Side-chain swaps in an antibody Fv against a DUF1330 protein

The binder, an antibody Fv, covered a mostly helical surface on a DUF1330 domain-containing protein from Alphaproteobacteria. Acidic side chains and lysines lined the helical part, and an adjoining loop presented an isoleucine, a glycine and a histidine.

Target: MKGYWVCIYEKIHNEEKLKDYALKAKPAVEKFSGKFIIRGGKNRTNDGINSPRTVVVEFPDYNTAIECYDSKDYKEAHNILIGHAERHHQIVEGS

Starting design: VH: QVQLVQSGAEVKKPGASVKVSCKAFGYTFTNYGIHWVRQAPGQGLEWVGWIKRHRGKTNYAQKFQGRVTMTRDTSISTAYMELSRLRSDDTAVYYCARNEDKGNAMDIWGQGTMVTVSS VL: DIQMTQSPSSVSASVGDRVTIACRASESISTFLNWYQQRPGKAPQLLIYAAYVLQSGVPSRFSGSGSGTDFTLTINSLQPEDFATYYCQQSYDDPYTFGGGTKLEIK

Co-folded model of the target and the binder:
Amino acid sequence: MKGYWVCIYEKIHNEEKLKDYALKAKPAVEKFSGKFIIRGGKNRTNDGINSPRTVVVEFPDYNTAIECYDSKDYKEAHNILIGHAERHHQIVEGS
Amino acid sequence: QVQLVQSGAEVKKPGASVKVSCKAFGYTFTNYGIHWVRQAPGQGLEWVGWIKRHRGKTNYAQKFQGRVTMTRDTSISTAYMELSRLRSDDTAVYYCARNEDKGNAMDIWGQGTMVTVSS
Amino acid sequence: DIQMTQSPSSVSASVGDRVTIACRASESISTFLNWYQQRPGKAPQLLIYAAYVLQSGVPSRFSGSGSGTDFTLTINSLQPEDFATYYCQQSYDDPYTFGGGTKLEIK
Repeated sequence: MKGYWVCIYEKIHNEEKLKDYALKAKPAVEKFSGKFIIRGGKNRTNDGINSPRTVVVEFPDYNTAIECYDSKDYKEAHNILIGHAERHHQIVEGS
Repeated sequence: QVQLVQSGAEVKKPGASVKVSCKAFGYTFTNYGIHWVRQAPGQGLEWVGWIKRHRGKTNYAQKFQGRVTMTRDTSISTAYMELSRLRSDDTAVYYCARNEDKGNAMDIWGQGTMVTVSS
Repeated sequence: DIQMTQSPSSVSASVGDRVTIACRASESISTFLNWYQQRPGKAPQLLIYAAYVLQSGVPSRFSGSGSGTDFTLTINSLQPEDFATYYCQQSYDDPYTFGGGTKLEIK
């Protein structure tokens, strides 16, 4: 069963910091065999709070998705974003 | 409400061991790591080690390697720190604290457990 | 191990003052710097994480700044409840070392 990062942004306060984060995050994710299957694509919010950006990353399994998030490389990238965006980030096991 | 509640004060003789418990309330225990930090009377904070949320892996400060063991029982949302071969300079308040992955910060602290080691 | 140096070790100030506390890391820690407040007889409390982000419930008179090796905690318009000891702590690599503390006393 695959593992997934599901990330729904609520607000983006600083687009340049988001860009800097995204540049560092991509190689960190790929080091753990993560594949961006949704990355800020066109979206429509049908219910709930409007979201400007959704990101979904697929990993080989749930434990690998956890290890990537907890890795030093990802935490360094994520620190760039802290305070500059509000998001719901969840790690979920696929069916 | 989110909180960490620690076991009561302990008085030990040199050479003994102590095991301090830290019970979590109000959150999903396995989603967060637990740090242990001590403070000798009148002194600053000293990091002892932590037990990580993923697989319960542990890392200890070199000073405590070989004398400290950190464990958890996820069925009762409780973390433990056991310190062996106690010395008088192990006298301190021992805190548990929850690791918040944002900034790797200690966002929730227990009330502290006084451990007194005296001959 | 990454050594954290806090200065000053103590400061006397009056209600309404602005106080600045410095913290220096022995090597770059990016923005992995946290600030804690400890009132007498109490457990520490998180004030600021990621160098500058206020923890929920922390008054806006507290602010943090810095990256790399040099960091600052600023308290604007000091209040009676702010008289405490303040610790910086790096969270870049374990062991997650603390600064030596800064005791803020009423003048």

All structures and binding effects here were computed, not measured, and may be mistaken. Numbering runs sequentially along each chain.

At the start, heavy-chain R53 and R55 formed salt bridges with target D70 and E67. The light chain covered the stretch from target K72 to H84.

1. The predicted outcome of heavy-chain R55V + G103K with light-chain A50V + Y92N was a loss of binding relative to the start. Heavy-chain R55 had paired with target E67, light-chain A50 had rested on target I82, and light-chain Y92 had lain against target K72 and E76. Losing a charge and a ring may have hurt, but the variant could not be placed reliably, and no single swap could be blamed.

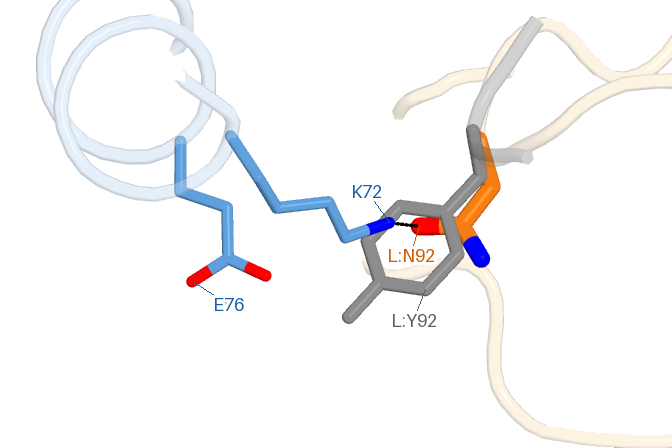
Light-chain Y92N beside target K72 and E76, with the old side chain gray, the new one orange and target residues blue. Only one of the repeated predictions is pictured each time, with dashes for its possible hydrogen bonds; the text goes by what most predictions agree on, which may be fewer bonds.

2. Heavy-chain R55K made no real difference to predicted complex formation. The arginine's salt bridge with target E67 gave way to a lysine that only grazed target N63, suggesting that this bridge contributed little here. The starting design was retained.

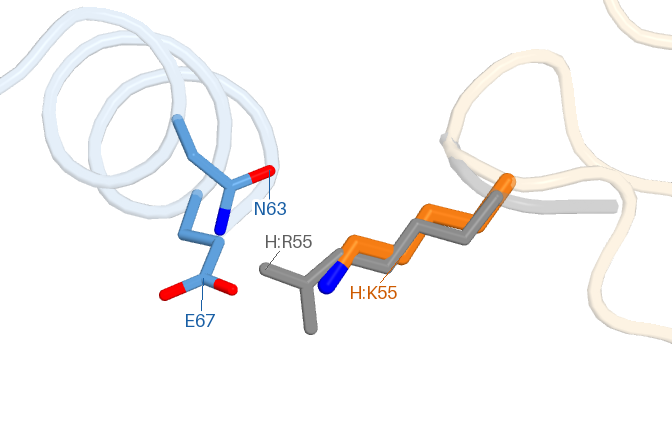
Heavy-chain R55K near target N63 and E67.

3. The variant with heavy-chain D101E + K102I + G103R and light-chain F32R underperformed the best design so far in predicted binding. Heavy-chain D101 had hydrogen-bonded to target Y69, and light-chain F32 had covered target K75, E76 and N79. No dependable pose emerged, so repulsion between the new arginines and the target's lysines remained only a possibility.

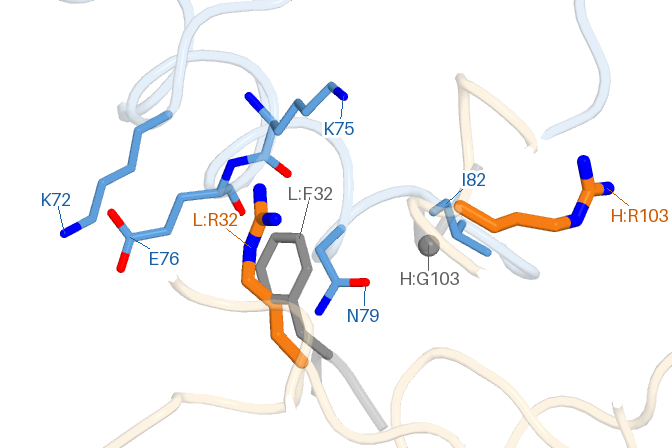
Light-chain F32R and heavy-chain G103R among target K72, K75, E76, N79 and I82.

4. In the presence of light-chain Y52L, modelled binding appeared diminished. The tyrosine had hydrogen-bonded to target H84 and the backbone of target I82. Leucine offered neither a hydroxyl nor a flat ring, and with the variant's placement uncertain, either absence could have mattered.

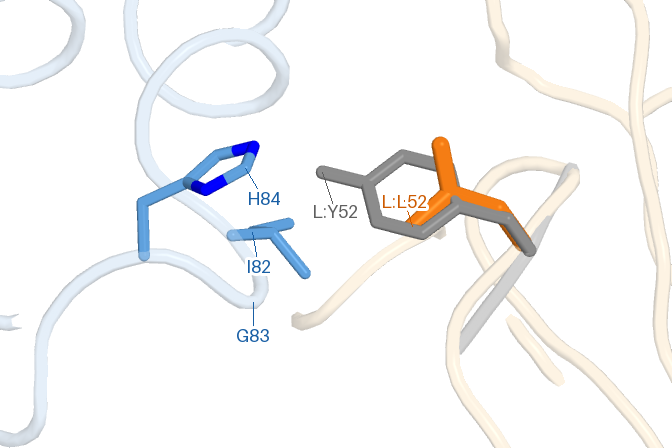
Light-chain Y52L beside target I82, G83 and H84.

5. The computed outcome of light-chain F32L + Y52F was a loss of binding. These swaps removed the ring lying over target K75, E76 and N79 and the hydroxyl facing the target's loop. No trustworthy complex was obtained, and their effects could not be separated. The starting design still stood.

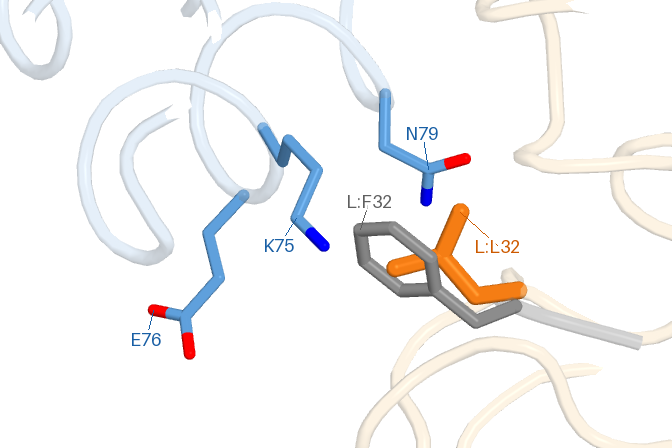
Light-chain F32L with target K75, E76 and N79.

6. For heavy-chain D101N + K102M, the predicted consequence for complex formation was a large gain. Position 101 traded its contacts with target Y69 for a backbone hydrogen bond with target K75. The methionine settled against target H78, which the lysine had only brushed, and light-chain Y92 gained a backbone hydrogen bond with target K72. Uncharged side chains probably suited this patch better, though neither swap was tested alone. Both were carried forward.

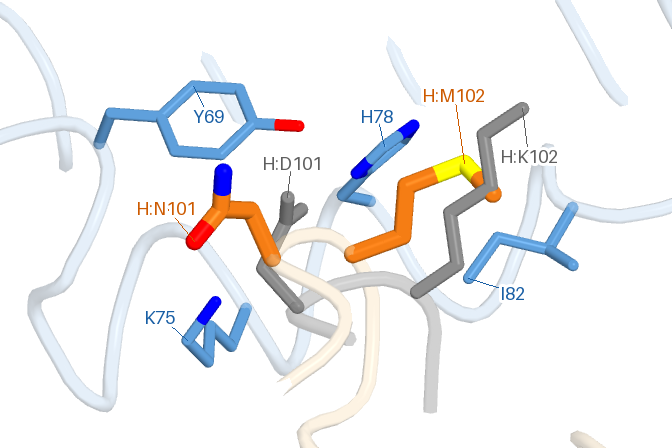
Heavy-chain D101N + K102M with target Y69, K75, H78 and I82.

7. The variant with heavy-chain N101D and light-chain S30E + Y49F + D93A fell far below the best design so far in predicted binding. It put a charge back at heavy-chain 101, removed the light-chain partner of target K72 and altered a ring touching target I82. The first two changes were plausible causes, but there was no reliable structure to check.

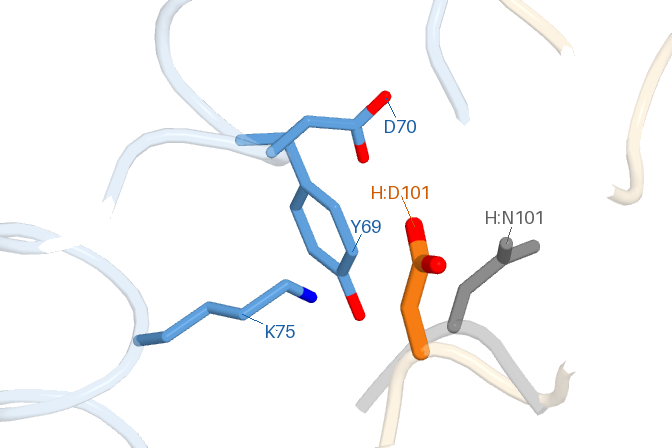
Heavy-chain N101D, laid onto the earlier design's pose, near target Y69, D70 and K75.

8. With light-chain F32V, modelled binding appeared weaker. Phenylalanine had spanned target K75, E76 and N79, whereas valine scarcely reached N79. Light-chain Y92 also lost its backbone hydrogen bond with target K72. A small hydrophobic side chain apparently could not stand in for the broad ring.

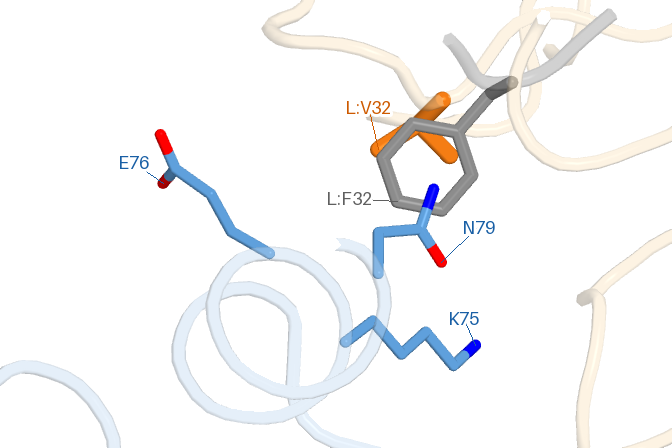
Light-chain F32V facing target K75, E76 and N79.

9. The predicted outcome of heavy-chain N101K + M102Y was a large loss of binding. The old residues had engaged target K75 and H78, while the new ones could not be located with confidence. Lysine may have been repelled by target K75, or the stiff tyrosine may have fitted poorly where flexible methionine had sat.

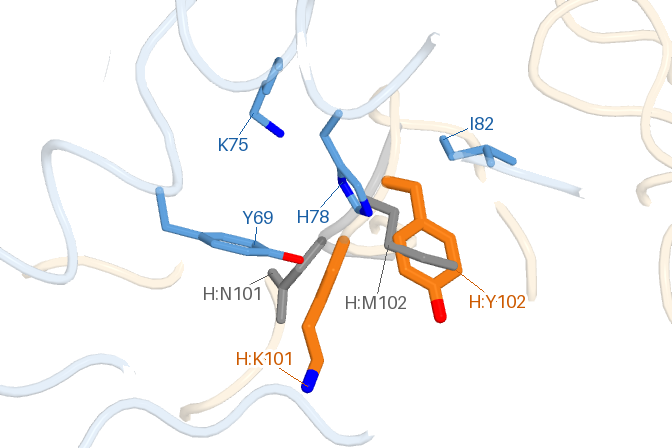
Heavy-chain N101K + M102Y near target Y69, K75, H78 and I82.

10. For heavy-chain N101S with light-chain D93K, the computed consequence was a steep drop in binding. The asparagine had shared a backbone hydrogen bond with target K75, and the aspartate had paired with target K72. Setting lysine opposite lysine was a likely penalty, although no firm pose supported this and the serine may have contributed. The step 6 design remained the best so far.

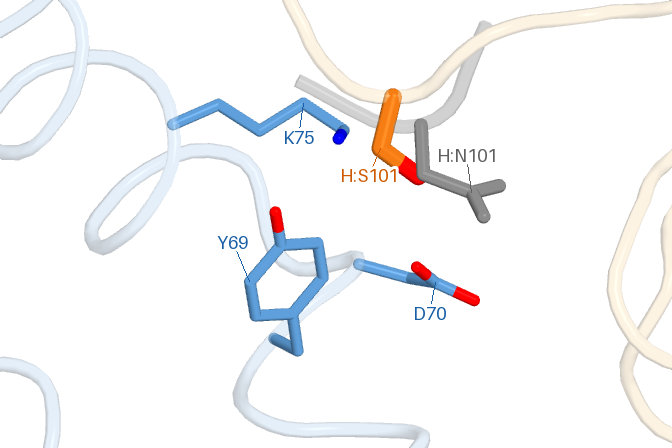
Heavy-chain N101S, overlaid on the earlier design's pose, with target Y69, D70 and K75.

11. The heavy-chain N104Y variant outperformed the best design so far in predicted binding. By this stage the asparagine hardly touched target K75, whereas tyrosine packed against it. Light-chain S91 and Y92 gained backbone hydrogen bonds with that lysine as heavy-chain N101 lost its own. Lysine's long hydrocarbon stem makes a good surface for an aromatic ring, which may explain the gain. The swap was kept.

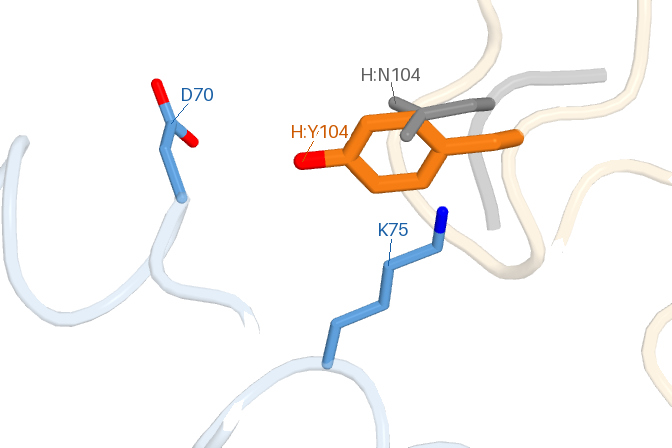
Heavy-chain N104Y beside target D70 and K75.

12. In the presence of heavy-chain Y104W and light-chain F32L + S91W + Y92Q, modelled binding appeared greatly diminished. Both tryptophans packed against target K75, and new hydrogen bonds formed with target Y69, H78 and N79. However, the leucine no longer covered target E76, the glutamine lost the packing on target K72 and E76, and heavy-chain M102 left target I82, where it had come to rest. The added contacts apparently did not repay the lost packing.

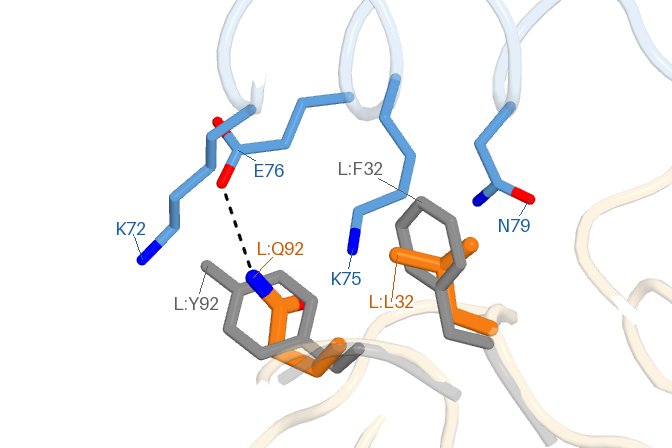
Light-chain F32L + Y92Q with target K72, K75, E76 and N79.

13. The predicted outcome of heavy-chain R53W with light-chain T31N + Y49V + A50Y was a large loss of binding. Heavy-chain R53 had paired with target D70, light-chain T31 had hydrogen-bonded to target N79, and light-chain Y49 and A50 had cradled target I82. The variant had no convincing placement, but the missing charge or the reshaped cradle could have been responsible.

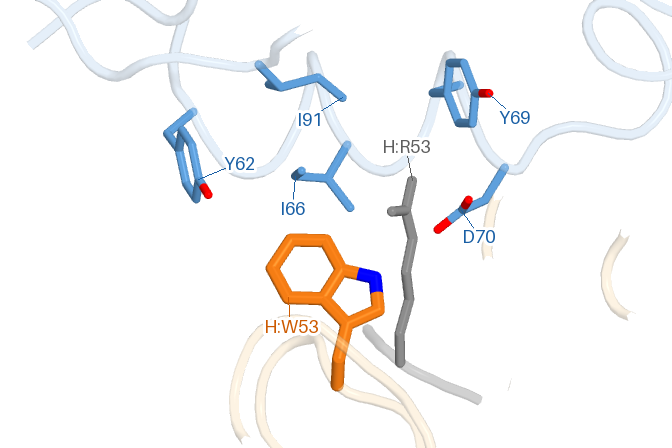
Heavy-chain R53W among target Y62, I66, Y69, D70 and I91.

14. For heavy-chain R55K + E100S with light-chain S30G + Y52F, the predicted consequence for complex formation was a gain. Heavy-chain K55 formed a salt bridge with target E67, which the arginine by then only skimmed. Light-chain F52 packed against target G83 and H84 in place of the tyrosine's hydrogen bonds. The new serine and glycine made no lasting target contact. R55K had been neutral in step 2 and Y52F part of a loss in step 5, so credit could not be assigned. All four swaps were carried forward.

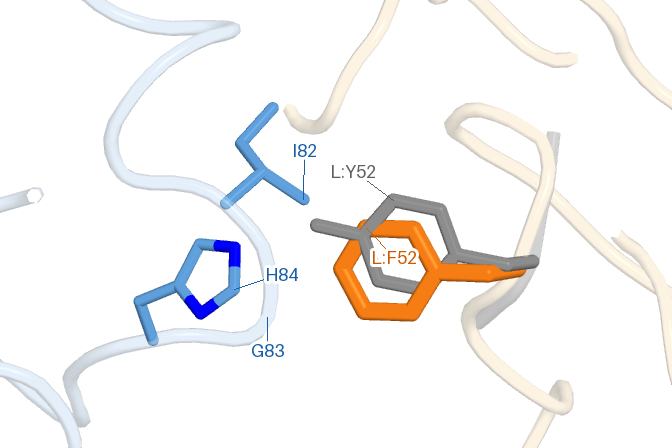
Light-chain Y52F beside target I82, G83 and H84.

15. The light-chain F32N variant trailed the best design so far by a wide margin in predicted binding. Asparagine hydrogen-bonded to target N79 but gave up the ring's packing across K75, E76 and N79. Heavy-chain N101 and Y104 gained hydrogen bonds with target Y69 and D70, while heavy-chain K55 lost its salt bridge. As with valine, the missing aromatic surface seemed the likeliest cause.

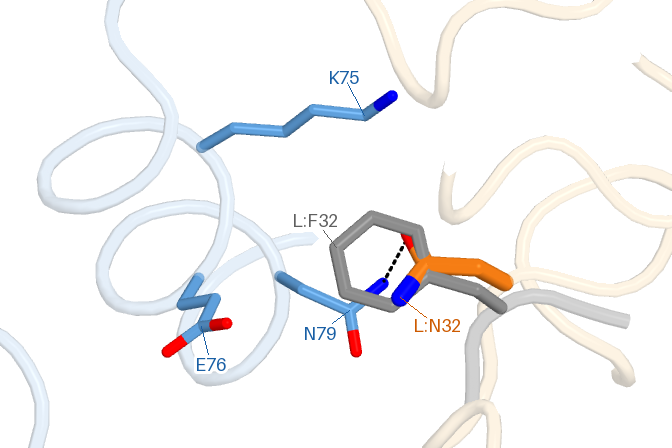
Light-chain F32N with target K75, E76 and N79.

The best design overall came from step 14 and was predicted to bind far better than the start. It carried heavy-chain R55K + E100S + D101N + K102M + N104Y and light-chain S30G + Y52F.

Final design: VH: QVQLVQSGAEVKKPGASVKVSCKAFGYTFTNYGIHWVRQAPGQGLEWVGWIKRHKGKTNYAQKFQGRVTMTRDTSISTAYMELSRLRSDDTAVYYCARNSNMGYAMDIWGQGTMVTVSS VL: DIQMTQSPSSVSASVGDRVTIACRASESIGTFLNWYQQRPGKAPQLLIYAAFVLQSGVPSRFSGSGSGTDFTLTINSLQPEDFATYYCQQSYDDPYTFGGGTKLEIK

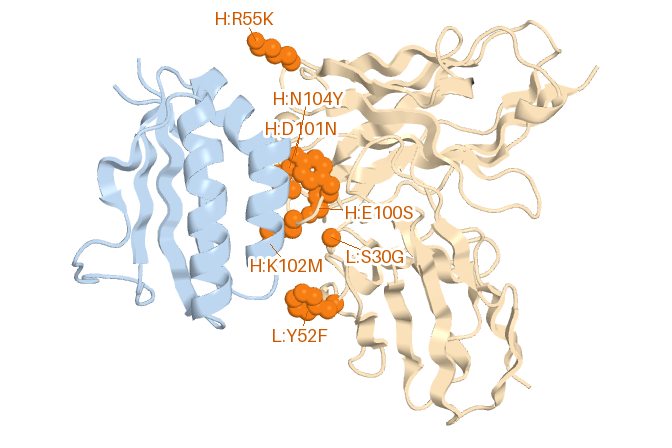
The final complex, with the target pale blue, the binder pale orange and side chains that differ from the start as orange spheres.

The predictions favored aromatic rings over the target's K72, K75, E76 and N79, supplied by heavy-chain Y104 and light-chain F32 and Y92. Single swaps supported the first two. They also favored the uncharged heavy-chain pair N101 and M102, with the methionine joining light-chain Y49, A50 and V53 around target I82. At light-chain 52, a ring seemed to matter more than a hydroxyl. Complementary charges completed the interface, with heavy-chain R53 and K55 facing target D70 and E67 and light-chain D93 facing target K72.

The clearest things to avoid were smaller, non-aromatic side chains at light-chain 32 and 52. On the weaker evidence of combined swaps, the predictions also disfavored charging heavy-chain 101, removing the ring at light-chain 92, or giving up the native charge at heavy-chain 53 or light-chain 93.